Substitutions in a minibinder for a Planctomycetota outer membrane receptor protein

The target was an outer membrane receptor protein from Planctomycetota, or possibly one domain of it. The site spanned helices, strands and loops, with a mixture of charged, polar and aromatic side chains. All structures and binding changes were computed, and none was checked by experiment.

Target sequence: MNIYKLKPRNPGSDVWDGSNFKGSLIVRAKESDNALRMARLKYKRTQMHKIESQETAYGPWTGANTDFEYVTDSKYSIDGDEEILEEIS

Starting sequence of the 75-residue minibinder: NNLLSGANLTPAERRRLRRIKRRSERIIKKLKKISSKIEASPDPGSPAGIARLRTIKTPLGIAHISADIAQARLN

Structure prediction before any mutation:
Amino acid sequence: MNIYKLKPRNPGSDVWDGSNFKGSLIVRAKESDNALRMARLKYKRTQMHKIESQETAYGPWTGANTDFEYVTDSKYSIDGDEEILEEIS
Amino acid sequence: NNLLSGANLTPAERRRLRRIKRRSERIIKKLKKISSKIEASPDPGSPAGIARLRTIKTPLGIAHISADIAQARLN
Repeated sequence: MNIYKLKPRNPGSDVWDGSNFKGSLIVRAKESDNALRMARLKYKRTQMHKIESQETAYGPWTGANTDFEYVTDSKYSIDGDEEILEEIS
Repeated sequence: NNLLSGANLTPAERRRLRRIKRRSERIIKKLKKISSKIEASPDPGSPAGIARLRTIKTPLGIAHISADIAQARLN
């Protein structure tokens, strides 16, 4: 497993307007795509009354809208199941 | 306005959605192979490694979203 830090690239942009969490995430995952998908599934937009694009429908935690990096000195073990370990607001 | 509402689907619409889902899943499979190779390389966290991963992760995310939307409409 790896430890990733995910954060919004442009949290003030329109793609993030419907999101209920715009901070950083610390995620244990096998690969970065797994980490991004876990974030998309947990932090969906809260109101889906109108779908204007695929990105708007499933929230903004995608490779286009999310910066990610490897974390090598975290307090979290790389041994364990895939998990969102921490929310950093 | 149309597709995430869960409206009644014709057989033709169902076939189209299943085709979209299968195509998206094949794209996911191919791109995950490339992404996994980059992440297994000696220095995937370097600026060059992150840039290569971002190039792959953008279309990979779109394919995941397309597959998820198609499945939600089929449900």

Trial 1 changed the binder's arginine 54 to lysine, lysine 57 to asparagine and isoleucine 62 to threonine. With these substitutions, it was predicted to bind far more avidly than the starting design, which could not be placed reliably on the target. On the binder's second helix, Lys54 formed a salt bridge with target Asp67, despite the positive target Arg9 nearby. Binder Asn57 hydrogen-bonded to target Ser32 and rested against target Leu36, while binder Thr62 found no steady partner. No single substitution could be credited, and all three were carried forward as the running best.

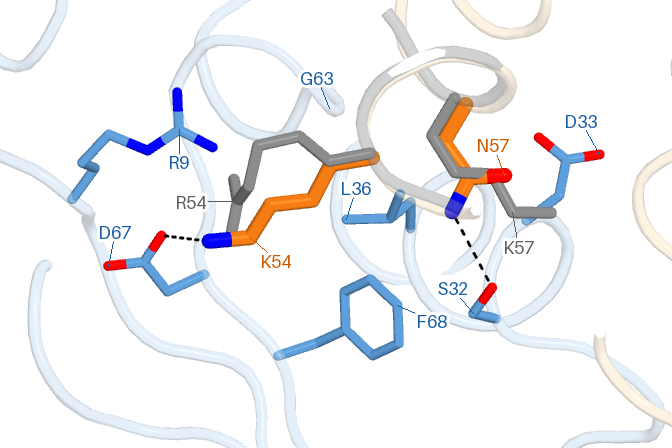
Arginine 54 to lysine and lysine 57 to asparagine, with old side chains gray, new ones orange, and target residues including Arg9, Ser32, Leu36 and Asp67 blue. Here and below, any dashes link polar atoms that lie close in one sampled model; the text goes by what most predictions agree on, which may be fewer bonds.

Trial 2 changed glutamate 39 to histidine, glycine 45 to tyrosine and alanine 72 to isoleucine. In their presence, modelled binding appeared greatly diminished. Glu39, on the binder's first helix, had hydrogen-bonded to target Tyr4, Ser32 and Tyr70, whereas histidine only grazed target Tyr4 and Glu31. The binder's new loop tyrosine reached target Tyr4 and Tyr70, and its Ile72 met target Tyr58, but its Pro44, Ile50 and Leu53 all came away from Tyr70. The new contacts apparently could not make up for the old.

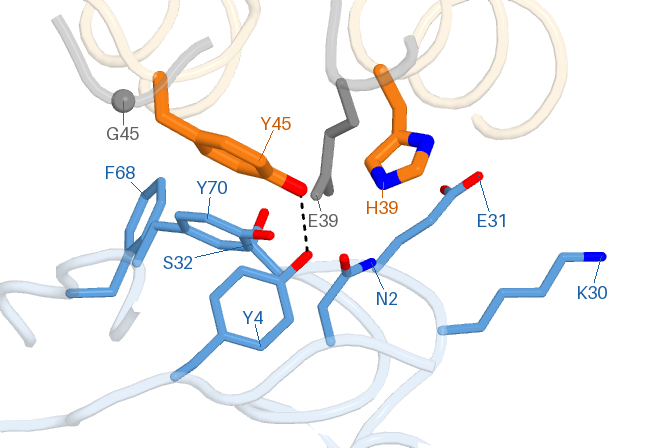
Glutamate 39 to histidine and glycine 45 to tyrosine, near target Tyr4, Ser32 and Tyr70.

Trial 3, serine 35 to alanine, leucine 53 to valine and isoleucine 69 to arginine, was worth a look because it severely impaired predicted binding. No reliable complex emerged. Binder Ser35 had only brushed target Glu31, but binder Leu53 had lain against target Phe68 and Tyr70, and binder Ile69 against target Gln54 and Tyr58. Shortening one hydrophobic side chain and putting a charge in place of the other plausibly spoiled both patches.

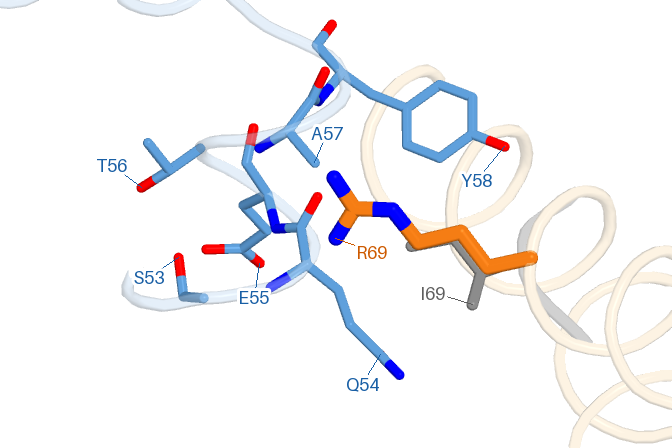
Isoleucine 69 to arginine, overlaid on the earlier pose near target Gln54 and Tyr58.

Trial 4 assessed asparagine 57 to leucine, threonine 58 to asparagine and glycine 61 to aspartate, and computed binding was on par with that of the running best. Binder Leu57 traded the hydrogen bond to target Ser32 for wider packing, and binder Asn58 stayed peripheral. Binder Asp61 gained a salt bridge with target Arg40 but sat near the negative target Asp33. Gains and costs may have cancelled, and the substitutions were not kept.

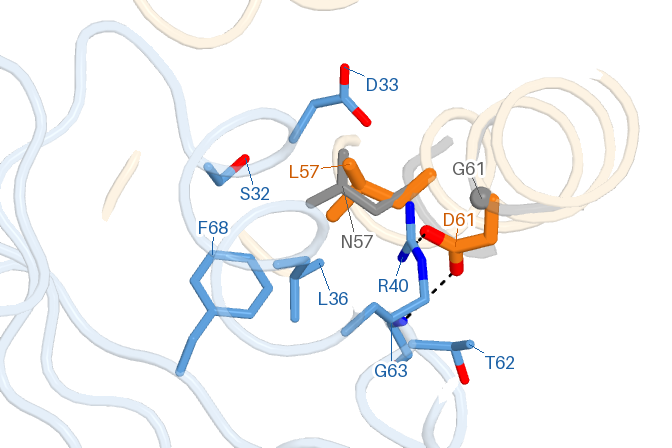
Asparagine 57 to leucine and glycine 61 to aspartate, near target Ser32, Asp33 and Arg40.

In trial 5, with isoleucine 38 to valine, the binder was expected to bind much as before. Neither side chain made lasting contact with the target from this first-helix position, and isoleucine stayed.

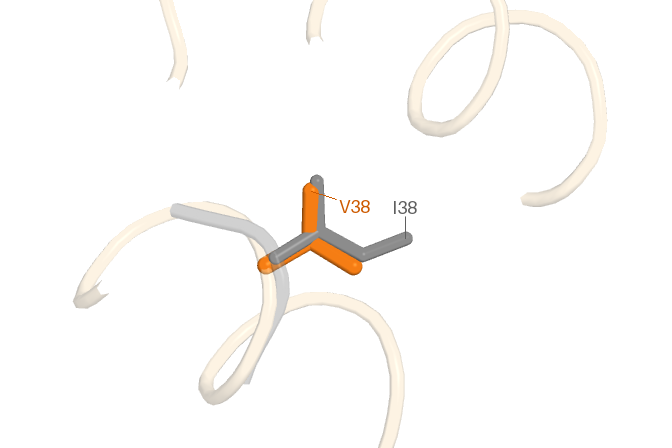
Isoleucine 38 to valine, with no target residue close enough to draw.

Trial 6 changed lysine 32 to threonine, glutamate 39 to asparagine and isoleucine 65 to histidine. With these present, predicted binding appeared sharply reduced, and the binder's placement became uncertain. Binder Lys32 had formed salt bridges with target Glu31 and Asp33 and a hydrogen bond to target Asn34, while binder Ile65 had leaned on target Arg40 and Tyr58. With Glu39 also replaced, any of the three could have been responsible.

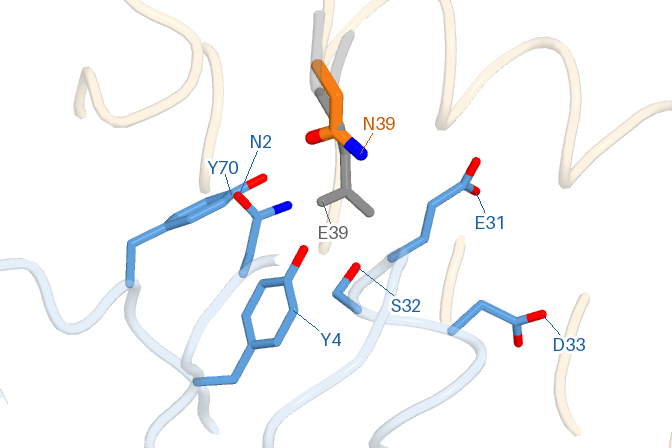
Glutamate 39 to asparagine, overlaid on the earlier pose near target Tyr4, Ser32 and Tyr70.

Trial 7, serine 36 to asparagine, isoleucine 50 to alanine and isoleucine 65 to tyrosine, deserved attention because it greatly impaired computed binding. Binder Asn36 lost serine's hydrogen bond to target Glu31, and the small Ala50 no longer reached target Phe68 and Tyr70. Binder Tyr65 hydrogen-bonded to the backbone of target Ile51 and lay against target Gln54, Ala57 and Tyr58. Its bulk may have displaced binder Ile69, which lost its own packing there.

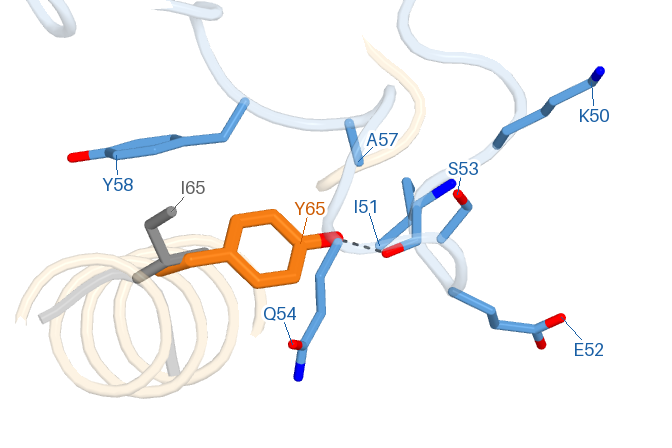
Isoleucine 65 to tyrosine, near target Ile51, Gln54, Ala57 and Tyr58.

Trial 8 examined leucine 60 to phenylalanine, and predicted binding was far weaker than that of the running best. Both side chains touched target Asp33, but with phenylalanine the salt bridge between that aspartate and binder Lys32 disappeared. The ring may have crowded this charge pair, a cost that new contacts elsewhere did not offset.

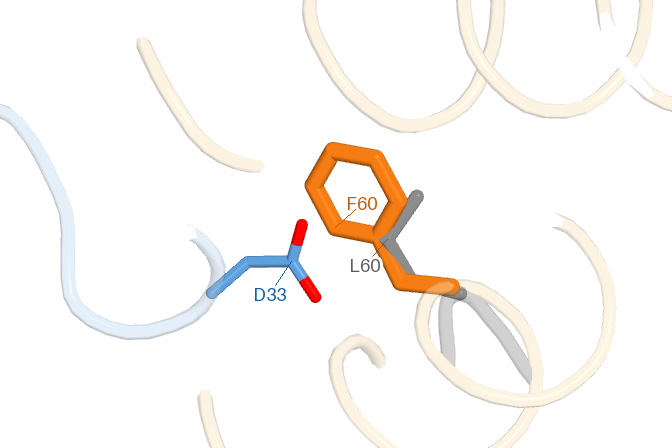
Leucine 60 to phenylalanine, beside target Asp33.

In trial 9, with lysine 32 to glutamate, glutamate 39 to asparagine and lysine 54 to histidine, the binder was predicted to bind far less avidly. It had no dependable placement, so only the old contacts offered clues. Binder Glu32 would have faced the like charges of target Glu31 and Asp33. The other substitutions probably disturbed the hydrogen bonds around target Ser32 and the salt bridge to target Asp67.

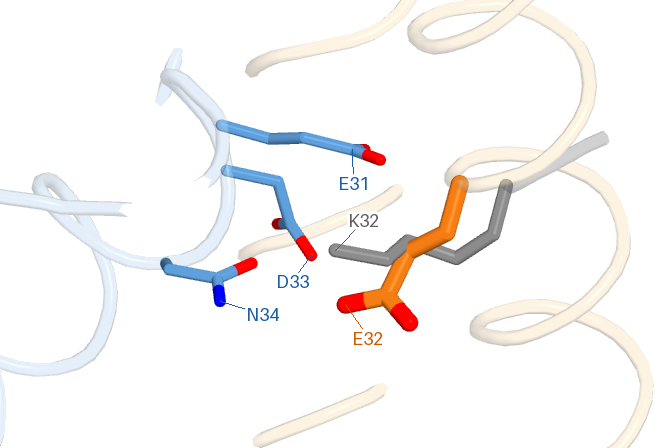
Lysine 32 to glutamate, overlaid on the earlier pose near target Glu31, Asp33 and Asn34.

In trial 10, in the presence of threonine 58 to leucine, modelled binding appeared essentially unaffected. Threonine had skimmed target Gly63 and Ala64, and leucine settled against Ala64. The closer contact brought no evident benefit, and threonine stayed.

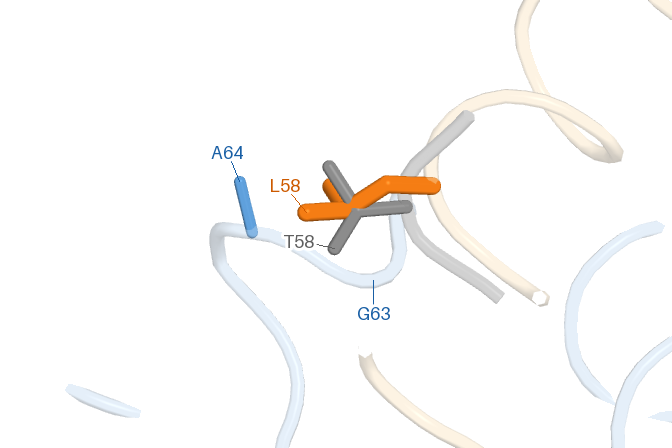
Threonine 58 to leucine, near target Gly63 and Ala64.

Trial 11, glutamate 39 to arginine, was of interest because it severely impaired predicted binding. Glutamate had sat close to the negative target Glu31, and arginine turned that repulsion into a salt bridge. However, the hydrogen bonds to target Tyr4, Ser32 and Tyr70 vanished, binder Ser36 let go of target Glu31, and binder Pro44 and Leu53 left target Tyr70. The hydrogen-bond network seemingly mattered more than matching the neighboring charge.

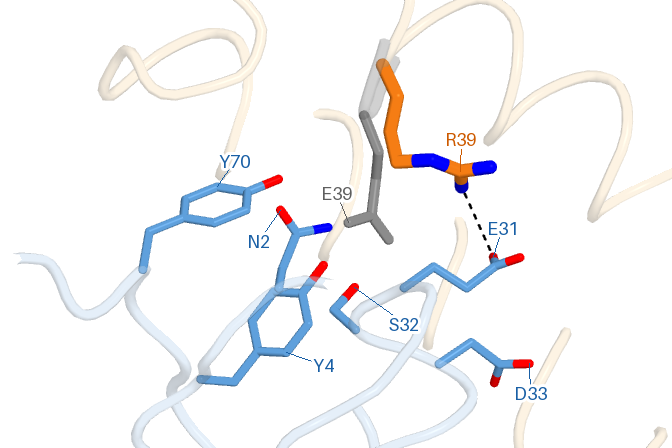
Glutamate 39 to arginine, near target Tyr4, Glu31, Ser32 and Tyr70.

Trial 12 assessed asparagine 57 to leucine alone, and computed binding was about level with that of the running best. Leucine gave up the hydrogen bond to target Ser32 and nestled among target Ser32, Asp33, Leu36 and Phe68. Packing apparently compensated on this partly polar, partly hydrophobic surface. Asparagine was retained.

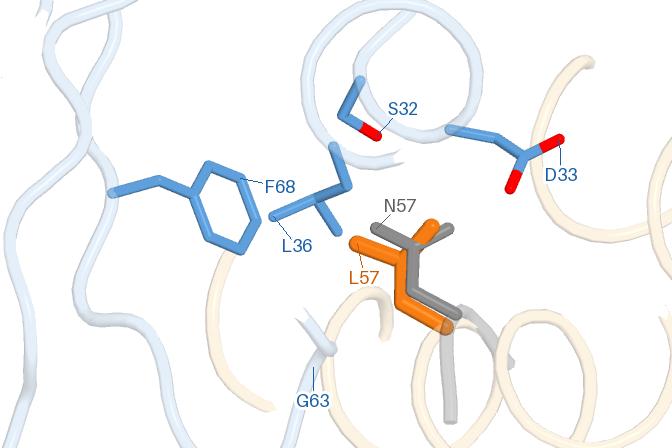
Asparagine 57 to leucine, near target Ser32, Asp33, Leu36 and Phe68.

In trial 13, with glutamate 39 to glutamine, the binder was expected to bind less avidly. Glutamine hydrogen-bonded to the backbone of target Lys30 instead of to target Tyr4, Ser32 and Tyr70. Since it is nearly the same size as glutamate, the loss suggested that those hydroxyl-bearing residues favored a charged carboxylate as their acceptor.

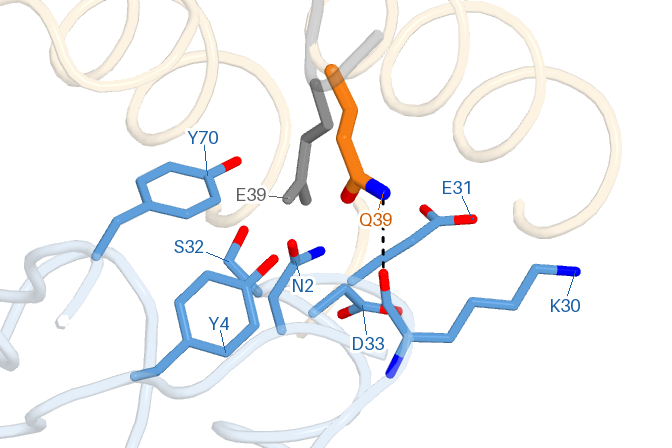
Glutamate 39 to glutamine, near target Tyr4, Lys30, Ser32 and Tyr70.

In trial 14, in the presence of threonine 62 to isoleucine, predicted binding appeared enhanced. Threonine had lacked a steady partner, whereas the larger, nonpolar isoleucine lay against target Glu52, perhaps along its carbon atoms. Binder Lys54 gained contact with target Phe68 and binder Ile69 with target Thr56, although binder Ile65 left target Tyr58. This variant became the running best. It restored the starting residue, suggesting that the gain in trial 1 had come from binder position 54, 57 or both.

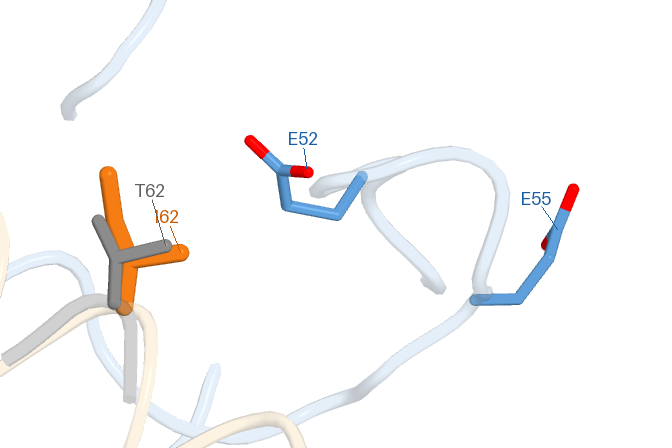
Threonine 62 to isoleucine, near target Glu52 and Glu55.

Trial 15, threonine 10 to serine, glutamate 39 to lysine and asparagine 57 to leucine, merited a look because it greatly impaired computed binding. The binder could not be positioned reliably. Its Thr10, in a loop, had made no steady target contact, and Leu57 had been tolerated earlier. The charge reversal at position 39 was therefore the likeliest cause, though it was not tested alone with lysine.

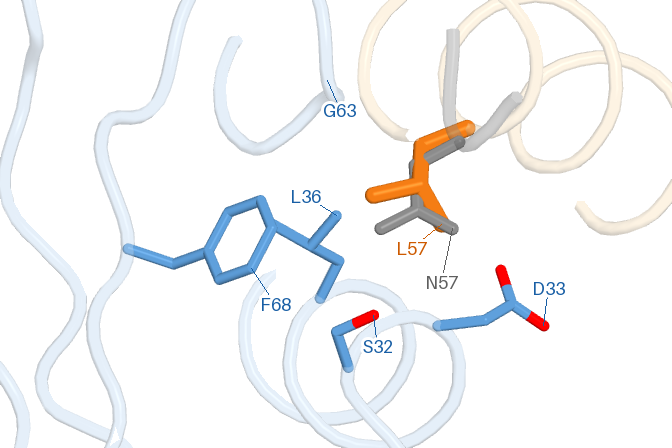
Asparagine 57 to leucine, beside target Ser32, Leu36 and Phe68.

Trial 16 examined histidine 64 to arginine, and modelled binding was far weaker than that of the running best. Histidine had hydrogen-bonded to target Asp33 while resting against target Arg37. Arginine made a salt bridge with Asp33 but brought its positive charge close to Arg37, and binder Ile62 and Ile69 lost contact with target Glu52 and Thr56, respectively. Repulsion or extra length may have unsettled the second helix.

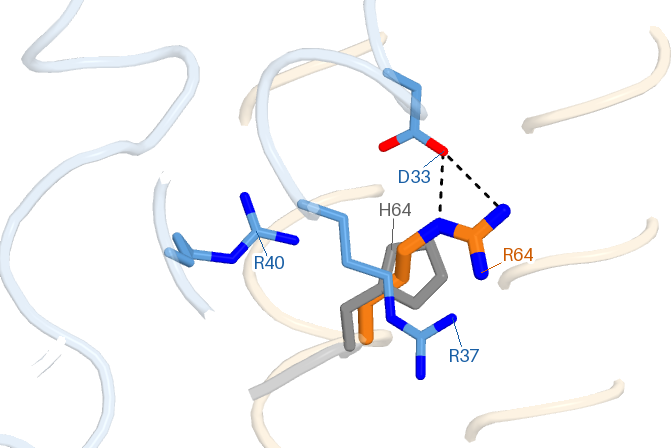
Histidine 64 to arginine, near target Asp33, Arg37 and Arg40.

In trial 17, with leucine 60 to tyrosine, the binder was predicted to bind far less avidly. Tyrosine still touched target Asp33, but binder Lys32 lost both its salt bridge to that residue and its hydrogen bond to target Asn34. This echoed phenylalanine and supported the inference that a ring here interfered with the lysine.

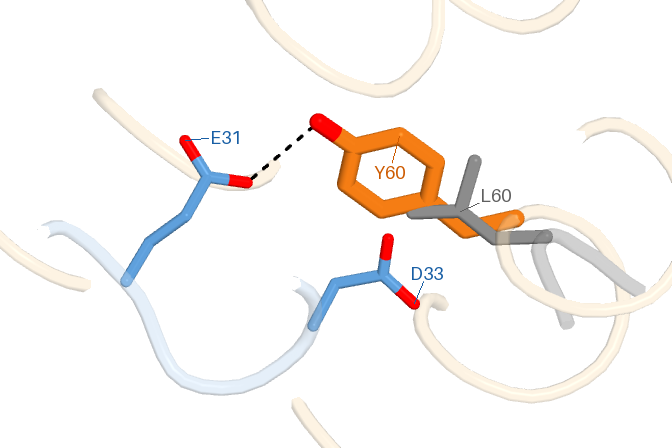
Leucine 60 to tyrosine, near target Glu31 and Asp33.

Trial 18 changed serine 24 to alanine, lysine 54 to arginine and histidine 64 to tyrosine. In their presence, computed binding appeared diminished. Binder position 24 made no steady contact either way. Binder Arg54 kept the salt bridge to target Asp67 and reached the backbone of target Gly63, but left target Phe68 and pressed against the positive target Arg9. Binder Tyr64 lost the hydrogen bond to target Asp33, and packing on target Glu52 and Thr56 again disappeared. The individual effects could not be separated.

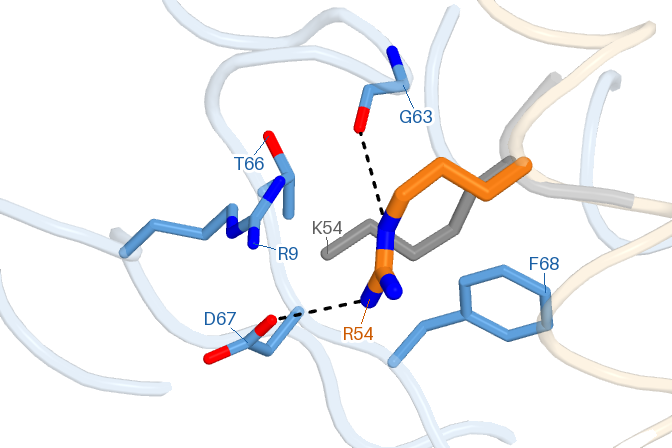
Lysine 54 to arginine, near target Arg9, Gly63, Asp67 and Phe68.

The best design overall came from trial 14. It differed from the start only by arginine 54 to lysine and lysine 57 to asparagine, yet had far better predicted binding and a confidently modelled interface.

Final sequence: NNLLSGANLTPAERRRLRRIKRRSERIIKKLKKISSKIEASPDPGSPAGIARLKTINTPLGIAHISADIAQARLN

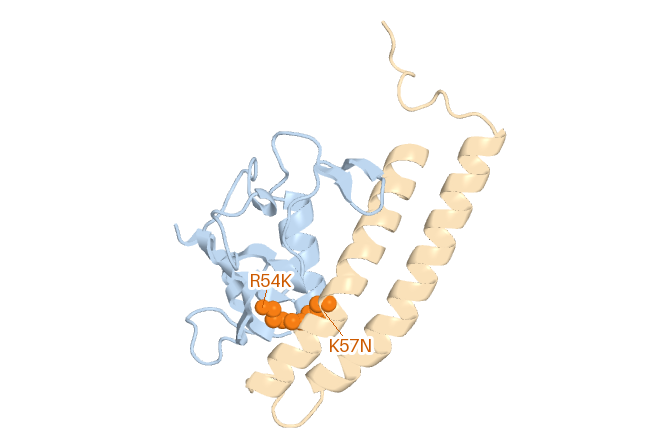
The final complex, with the target pale blue, the binder pale orange and side chains that differ from the start as orange spheres.

On the binder's first helix, the predictions favored specific polar partners. The clearest was glutamate at 39, facing target Tyr4, Ser32 and Tyr70, since every variant that replaced it fared worse. Binder Lys32 paired with target Glu31 and Asp33, and binder Ser36 with Glu31, though neither was tested alone.

On the second helix, they favored aliphatic side chains: binder Ile50 and Leu53 against target Phe68 and Tyr70, Leu60 against target Asp33, Ile62 against target Glu52, Ile65 against target Arg40 and Ile51, and Ile69 against target Tyr58. Of these, only positions 60 and 62 were varied alone. Alongside them, the favored design had Lys54 by target Asp67, an uncharged asparagine at 57, where leucine served about as well, and His64 hydrogen-bonded to target Asp33. Binder Asp68, never varied, paired with target Arg37. The predictions argued against aromatic rings at binder position 60, arginine at 64, and new salt bridges gained at the expense of the hydrogen bonds made by Glu39.